# Side-chain requirements for a nanobody against a CARD domain

The CARD domain-containing protein from Boreoeutheria poses a problem of mixed chemistry. Its helices expose acidic groups beside nonpolar side chains, and a proline-rich tail runs on from them. A nanobody must cover the greasy patches without stranding the neighbouring charges away from water or a polar partner. All structures and outcomes here are computed, and none has been confirmed by experiment.

Target sequence: MADKILKDRRRLFVSSVSPGTLSSLLDELLDKKVLNQEEMERVRCENATTMDKARALIDSIIRKGPQACQILIAFICAEDSFLAEKLELSGPPSGSQLNTDSEAAPLPAPGGGHHGRHSGQL

Starting nanobody: QVQLVESGGGVVQPGRSLRLSCAASGFTLDWYGSGWYRQAPGKQRELVASISAKSRQTNYADSVKGRFTISRDNSKNTMYLQMNSLKPEDTAVYYCATLVLRRLLGENFWGQGTQVTVSS

Modelled complex:
């Protein structure tokens, strides 16, 4: 499930996330109420390095359960494609092109204005 | 219908510039993370530039950093790749892609590609 995916990638996330991406992730998680203001401030203010902030963030999201983890995965994919690839969050390597899906159903717009939900991309 | 259509490829001499365009239809580019990939003959497709959905944060492969610039014009629903100081090793088919979440993981949707050839 999404929590296992993040647990397996925790070390690589911590060592790979940039300060810019981390900041974007915090803003999105606060906006979607996955973190409250106090939790976000604890990550930002009680941790000196980007790596320590990344540890605090991913561990907090894992503790919140699979739904929160799925939301973090979605934001990583939306905000940093290089990180998403490095973490193997963009699906398995493929020997086939995905552009043949151009005749498939439209990519899902996020219902109710949320971003990054569902399929059509990895 | 959902489509990504690349254009602007061609044959150019080393040191010259090209600007690639990727027009999206059926969705808006600011819903998802997007980028440019390239595939040289006999090589794996590689991500060379990306732009975030909301923050407009950009990232580049080391091999193109400082020479390539990705941008997005949301009013035209079009993504661009400005390629300066082109080298023979930049020769490849260039694909635009959008990373959409399917179930638990993201999946890239690709255009058909545009050929860039850098040679004397």
């Amino acid at each position: 499930m999404a929590d296992k995916i993040l647990k397996d990638r925790r070390r690589l996330f911590v060592s790979s996330v940039s300060p810019g991406t981390l900041s974007s992730l915090l803003d999105e998680l606060l906006d979607k109420k996955v973190l409250n203001q106090e939790e976000m401030e604890r990550v930002r203010c009680e941790n000196a390095t980007t790596m320590d902030k990344a540890r605090a963030l991913i561990d907090s999201i894992i503790r919140k359960g699979p739904q929160a983890c799925q939301i973090l995965i979605a934001f990583i994919c939306a905000e940093d494609s290089f990180l998403a690839e490095k973490l193997e969050l963009s699906g398995p390597p493929s020997g086939s092109q995905l552009n043949t899906d151009s005749e498939a159903a439209p990519l899902p717009a996020p219902g109710g204005g949320h971003h990054g939900r569902h399929s059509g991309q990895l | 219908q959902v489509q990504l259509v690349e254009s602007g490829g061609g044959v150019v001499q080393p040191g010259r510039s090209l600007r690639l365009s990727c027009a999206a239809s059926g969705f808006t580019l600011d819903w998802y993370g997007s980028g440019w990939y390239r595939q040289a003959p006999g090589k794996q497709r590689e991500l060379v530039a990306s732009i975030s959905a909301k923050s407009r944060q950009t990232n580049y492969a080391d091999s193109v950093k400082g020479r390539f610039t990705i941008s997005r014009d949301n009013s035209k629903n079009t993504m661009y790749l400005q390629m300066n100081s082109l080298k023979p090793e930049d020769t490849a088919v260039y694909y635009c892609a959008t990373l959409v979440l399917r179930r638990l993981l993201g999946e890239n949707f690709w255009g058909q590609g545009t050929q860039v050839t850098v040679s004397s």

Numbering runs sequentially along each chain and follows no antibody scheme. At the start, the binder's framework and CDR2 cover target F82 and its neighbours, CDR1 meets the tail, and CDR3 reaches from target M1 and I5 to the loop at L89. Every swap is in the binder, and each variant is built on, and compared with, the best design so far.

## CDR3 and CDR2 at the loop and helices

The first variant is R102→M + L105→T. Binder R102 has no stable partner, while L105 rests against target L89. The pair is predicted to impair binding severely and is set aside. The complex cannot be modelled reliably, so new contacts are unknown. Threonine may cover L89 poorly, but the loss of arginine could equally be responsible.

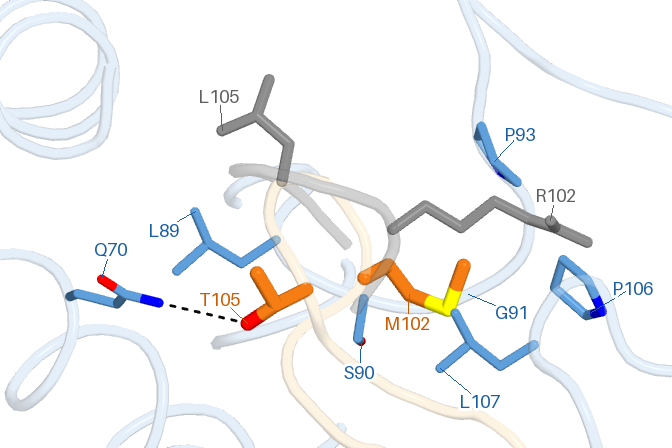
R102→M + L105→T near target Q70, L89 and P106, with old side chains gray, new ones orange and target residues blue. Each close-up shows one of several predicted models, with close polar atoms joined by dashes; the text follows the consensus of the predictions, so the two can differ.

In S52→N + G106→H, the original serine touches target E79, and the glycine forms main-chain hydrogen bonds with target L89 and G91. Predicted binding is greatly diminished, so the starting design stays. Again no dependable arrangement emerges. Both swaps add bulk, and either might crowd a close approach.

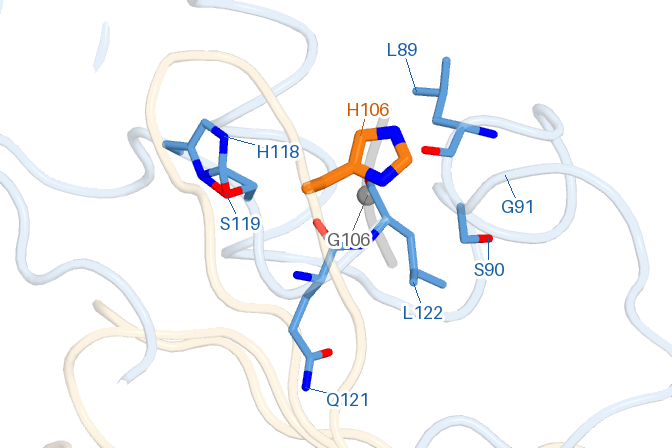
G106→H, laid onto the earlier design's pose, beside target L89, S90 and G91.

S52→R + T98→S changes the same neighbour of target E79, together with a threonine that makes no lasting contact. This variant is predicted to impair binding heavily and is dropped. Its placement is uncertain, leaving the cause open, but offering a positive charge near E79 is evidently no guarantee of a fit.

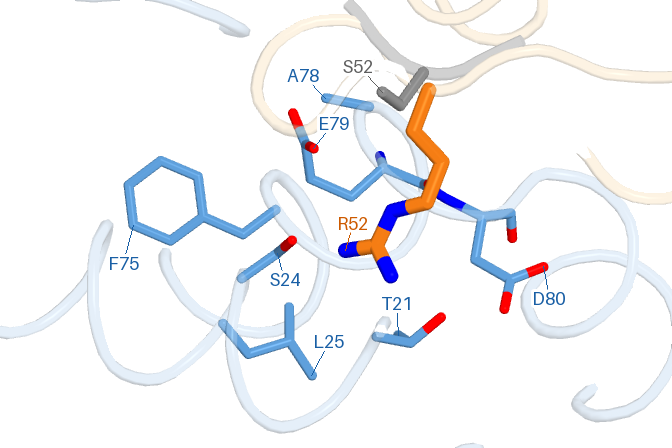
S52→R, superimposed on the earlier design's pose, near target T21, A78, E79 and D80.

## The tail and the helical face around C77

W31→D + E107→T replaces a tryptophan lying against target P110 and a glutamate touching target L98. Together the swaps are predicted to improve binding, and both are carried forward. Neither new residue holds a steady contact, but the binder repositions. Its R56 forms a salt bridge with target E79, its Q57 leaves target G20 and bonds to the E79 backbone, and its L105 reaches target I5. Releasing the tail may allow better seating on the helices, though neither swap can be credited alone.

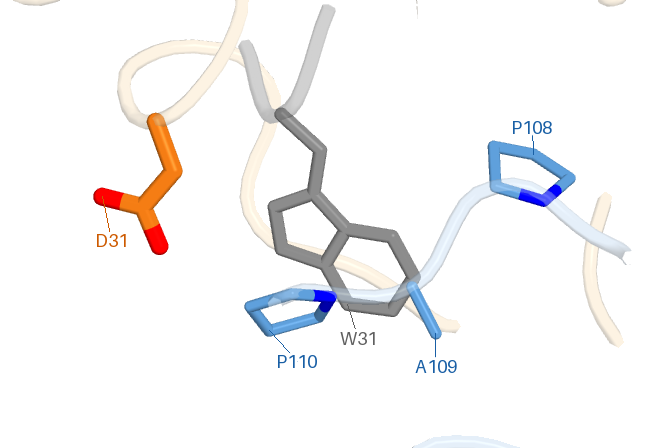
W31→D beside target P108, A109 and P110.

L101→M alters a leucine that now only grazes target Q70, A74 and P106. The swap is predicted to boost binding greatly and joins the best design so far. Methionine settles against target A74 and C77. Its longer, unbranched chain probably reaches a nonpolar surface that leucine's forked end fits less well.

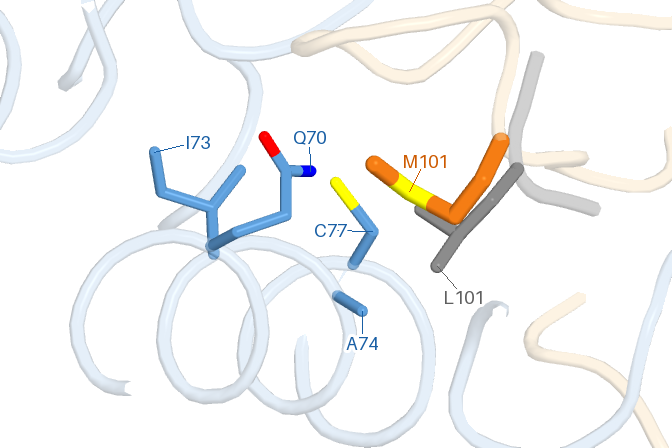
L101→M among target Q70, I73, A74 and C77.

G33→A adds a methyl group where glycine lightly brushes target C77, A78 and S81. It is predicted to diminish binding, so glycine stays. Alanine does meet target A78, but the binder shifts and its Y32 loses target P108. The added contact may not repay that displacement.

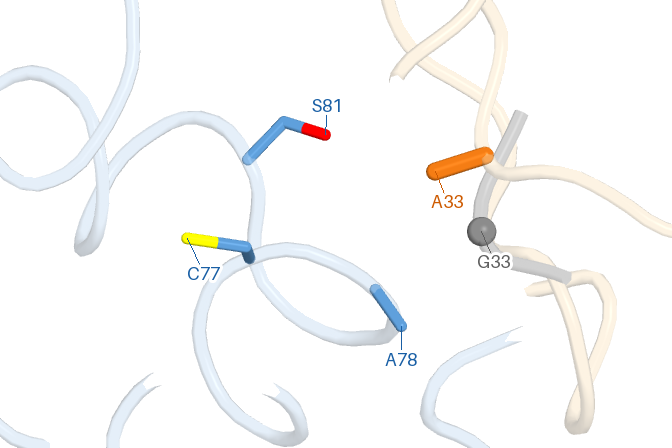
G33→A facing target C77, A78 and S81.

M101→L + L104→V changes the methionine on target A74 and C77 and a leucine covering target M1 and I5. The combination is predicted to impair binding and is not kept. Binder L101 retains A74 but loses C77, and binder Y32 parts from target P108. Valine touches target A2 and I5, preserving a backbone hydrogen bond to Q70. Given the earlier single swap at binder position 101, losing methionine is the likelier cause.

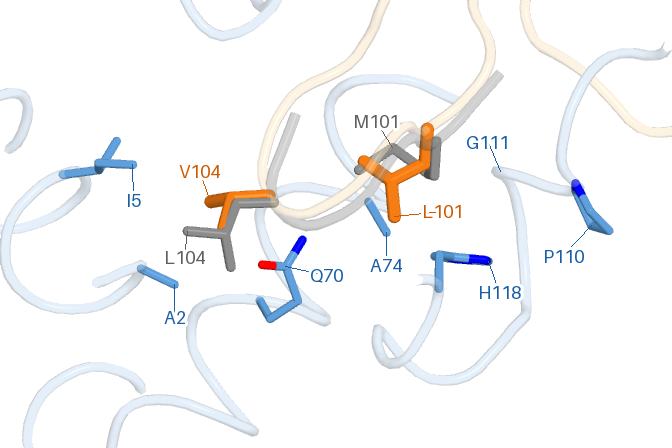
M101→L + L104→V near target A2, I5, Q70 and A74.

## The middle of CDR3 and neighbouring CDR1

R102→Y replaces an arginine that merely skims target E103 and A104. Predicted binding falls sharply, and arginine is retained. The variant has no trustworthy docked structure, and the sparse original contacts do not explain the loss. Arginine may support the loop's shape or complement the target's acidity, either of which would also fit the earlier methionine variant at this position.

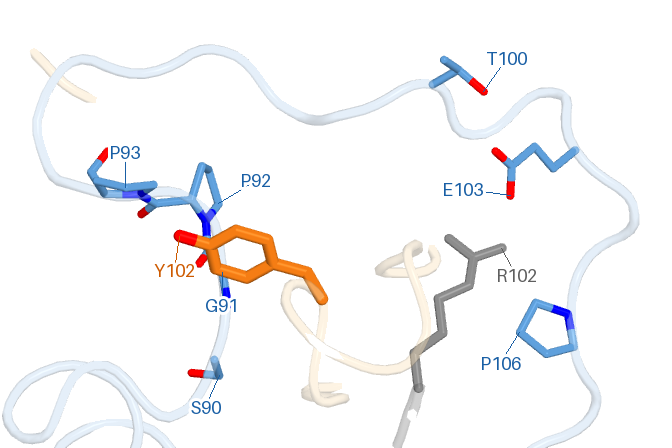
R102→Y, placed on the earlier design's pose, near target G91, P93, E103 and P106.

G106→S puts a small side chain on the residue whose backbone pairs with target L89 and G91. The swap is predicted to diminish binding drastically and is rejected. Serine keeps that pairing, adds a bond to the L89 backbone and touches target C77. Other contacts appear nearby, but binder M101 trades C77 for target I73, and binder L104 loses its bond to target Q70. Glycine probably leaves room, or permits a backbone shape, that its neighbours need.

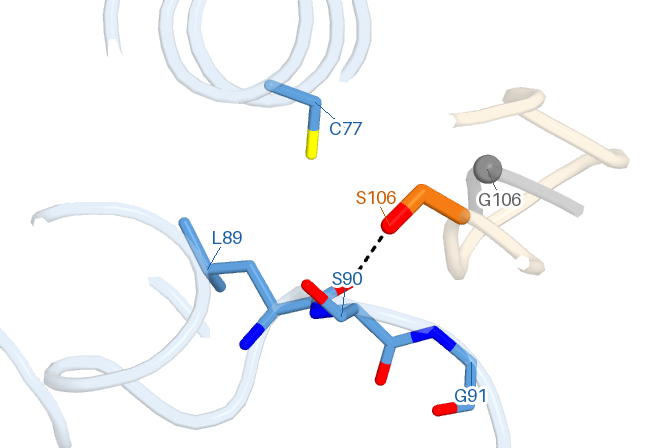
G106→S with target C77, L89, S90 and G91.

G33→A + R103→G involves a glycine in slight contact with target C77, A78 and S81, and an arginine just within reach of target Q70. This pair is predicted to boost binding and becomes the best design so far. Alanine sits against A78, the new glycine remains marginal to Q70, and binder Q57 gains a hydrogen bond to target E79. Because alanine alone is unfavorable in the same background, R103→G makes the difference, independently or in concert with it. A more pliable CDR3 may help accommodate the methyl group.

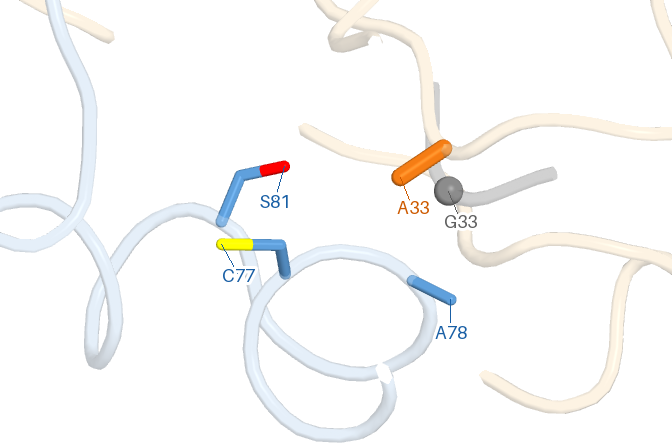
G33→A alongside target C77, A78 and S81.

## The acidic patch and the rim of the interface

S52→P exchanges the serine against target E79 for a rigid ring. Proline is predicted to impair binding and is not adopted. It still touches E79, but the binder moves, its R56 loses salt bridges to target E28 and E79, and its Q57 releases the E79 backbone. The ring plausibly distorts the CDR2 turn that presents these polar groups.

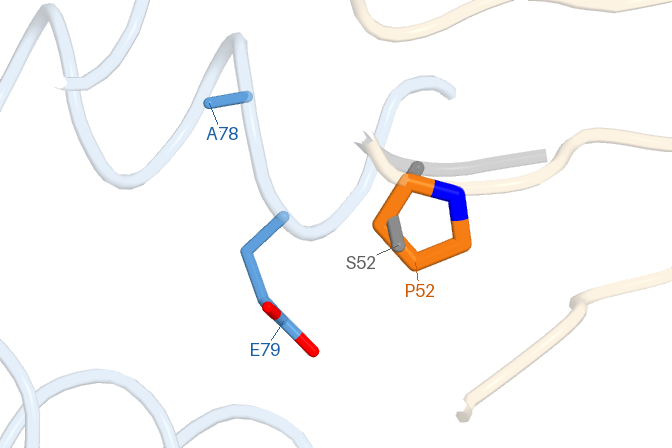
S52→P next to target A78 and E79.

N108→H acts on an asparagine at the fringe of target E85 and G91. Predicted binding is essentially unchanged, and asparagine remains. Histidine bonds to the G91 backbone and touches target P93, while binder F27 reaches target P108. However, binder Y37 loses its hold on E85, so gains and losses appear to cancel.

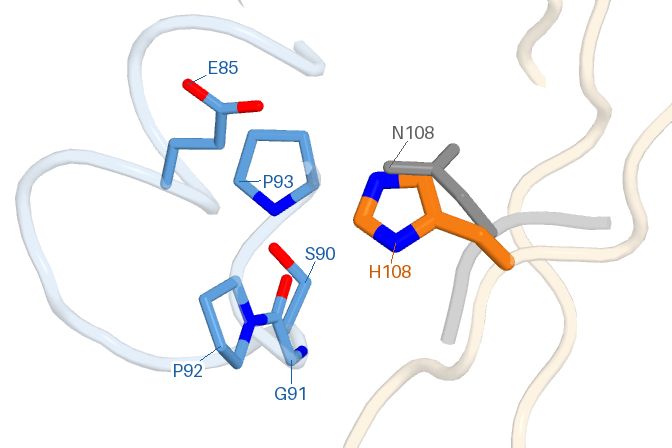
N108→H near target E85, G91 and P93.

In L104→V + F109→Y, the leucine covers target M1 and I5, and the phenylalanine scarcely reaches target A104. The variant is predicted to leave binding much as it is and is not carried forward. Valine contacts target A2, I5 and Q70 with its backbone bond intact, while tyrosine brushes target A105. The patch around I5 seems to accept either aliphatic side chain.

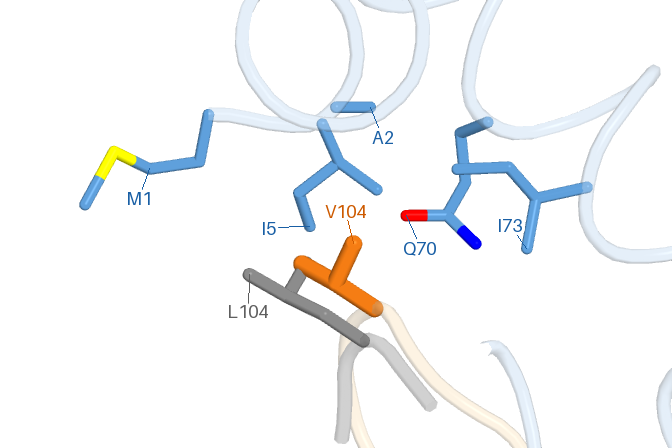
L104→V among target M1, A2, I5 and Q70.

F109→Y alone adds a hydroxyl to the ring bordering target A104. It has no appreciable effect on predicted binding, so phenylalanine stays. Tyrosine now leans on target L107, a tail contact apparently worth little. Comparison with the preceding variant suggests that L104→V is also close to neutral.

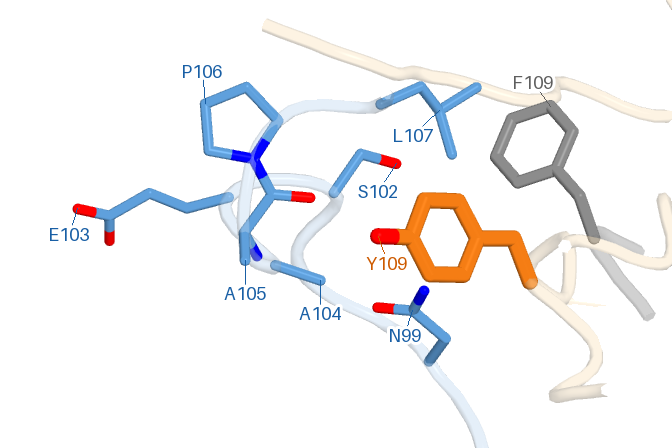
F109→Y beside target A104, A105, P106 and L107.

Y32→F + S52→L removes the hydroxyls from residues touching target P108 and E79, respectively. Binding is predicted to be strongly impaired, and neither swap is kept. Both contacts survive in a shifted complex, and phenylalanine also reaches target L122. Although binder R56 bonds to the backbone of target A78, binder A33 loses its contact there, A53 loses its main-chain bond, and S50 leaves target F82. Leucine's bulk may pry CDR2 away, but the swaps are not separated.

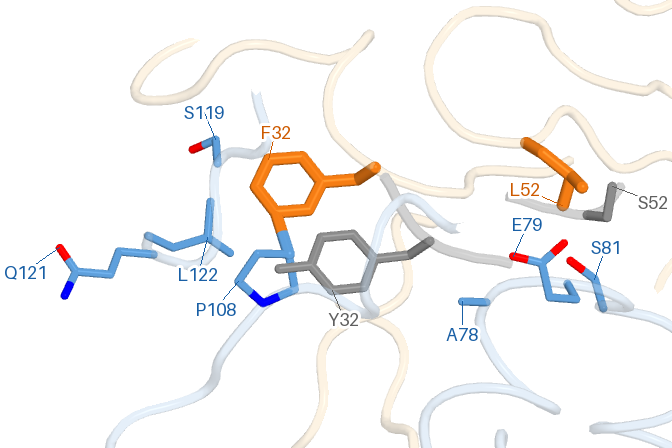
Y32→F + S52→L with target A78, E79, P108 and L122.

A33→G + S52→R replaces the alanine on target A78 and the serine on target E79. The pair is predicted to diminish binding greatly and is discarded. Glycine hardly reaches A78, while arginine forms a salt bridge with E79 and bonds to its backbone. As the binder shifts, its R56 loses its bridges to target E28 and E79, and its Q57 loses target T21. The new arginine may displace a better network, with the missing methyl possibly adding to the cost.

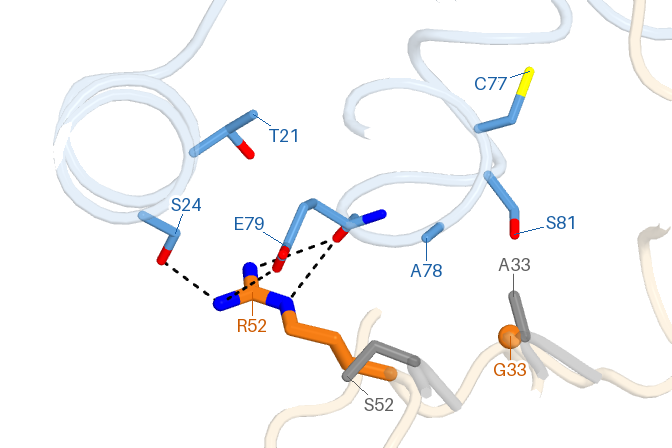
A33→G + S52→R near target T21, A78, E79 and S81.

Q57→S shortens a glutamine that hydrogen-bonds to target T21 and to the side chain and backbone of E79. Predicted binding holds roughly level, and glutamine is retained. Serine keeps only a bond to E79, suggesting that the other interactions do little more than replace bonds to water.

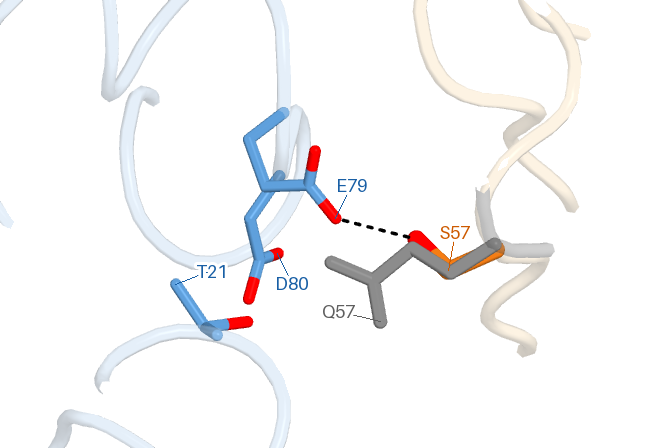
Q57→S beside target T21, E79 and D80.

T107→D introduces a charge where threonine has no persistent target contact. The swap is predicted to impair binding severely, so threonine stays. Aspartate also finds no partner, yet the complex rearranges. Binder K54 pairs with target E28, and binder S52 and K54 bond to target E79, while binder R56 loses its salt bridges and L47 leaves target E85. Local contacts do not explain this. Longer-range repulsion is plausible, and would fit the earlier gain when glutamate leaves this position alongside W31→D.

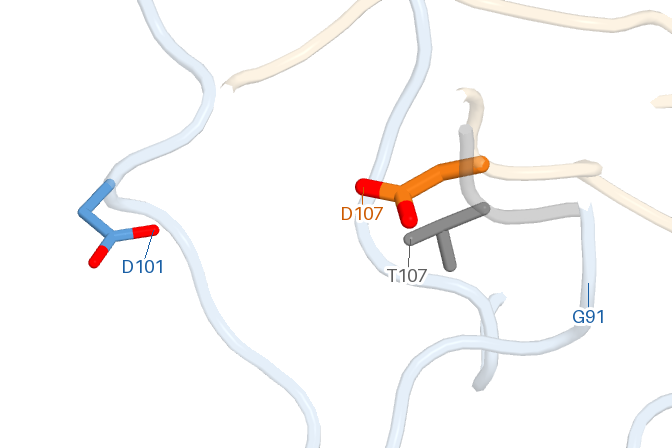
T107→D near target G91 and D101.

## The interface as a whole

The best design overall carries W31→D + G33→A + L101→M + R103→G + E107→T. Its interface is modelled with confidence, and the swaps together are predicted to improve binding greatly over the start.

Final nanobody: QVQLVESGGGVVQPGRSLRLSCAASGFTLDDYASGWYRQAPGKQRELVASISAKSRQTNYADSVKGRFTISRDNSKNTMYLQMNSLKPEDTAVYYCATLVMRGLLGTNFWGQGTQVTVSS

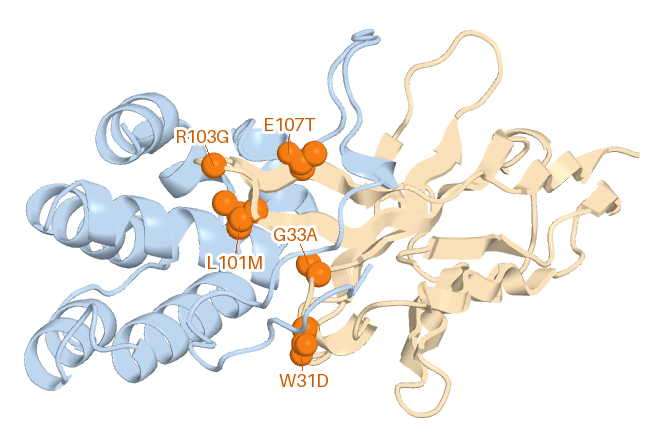
The final complex, with the target pale blue, the binder pale orange and side chains that differ from the start as orange spheres.

The predictions favor a nonpolar CDR3 surface, with flexible methionine at binder position 101 against target A74 and C77, leucine or valine at 104 near target I5, and L99 and L105 completing the cover. Glycine is preferred at binder position 106, where the backbone pairs with target L89. Alanine at binder position 33 suits target A78 when accompanied by glycine at 103.

On the acidic side, they favor a small serine at binder position 52, with A53 bonded to the backbone of target A78 and R56 bridging target E28 and E79. Either glutamine or serine serves at binder position 57. Binder L47, S50, N59 and A61 surround target F82, and binder Y37 bonds to target E85, though these positions are not varied.

The predictions argue against bulky or rigid residues at binder position 52, a side chain at 106, negative charge at 107 and replacement of R102. Extra contacts with the tail appear to offer little, and a new contact is seldom favored if it unseats the binder from the helices.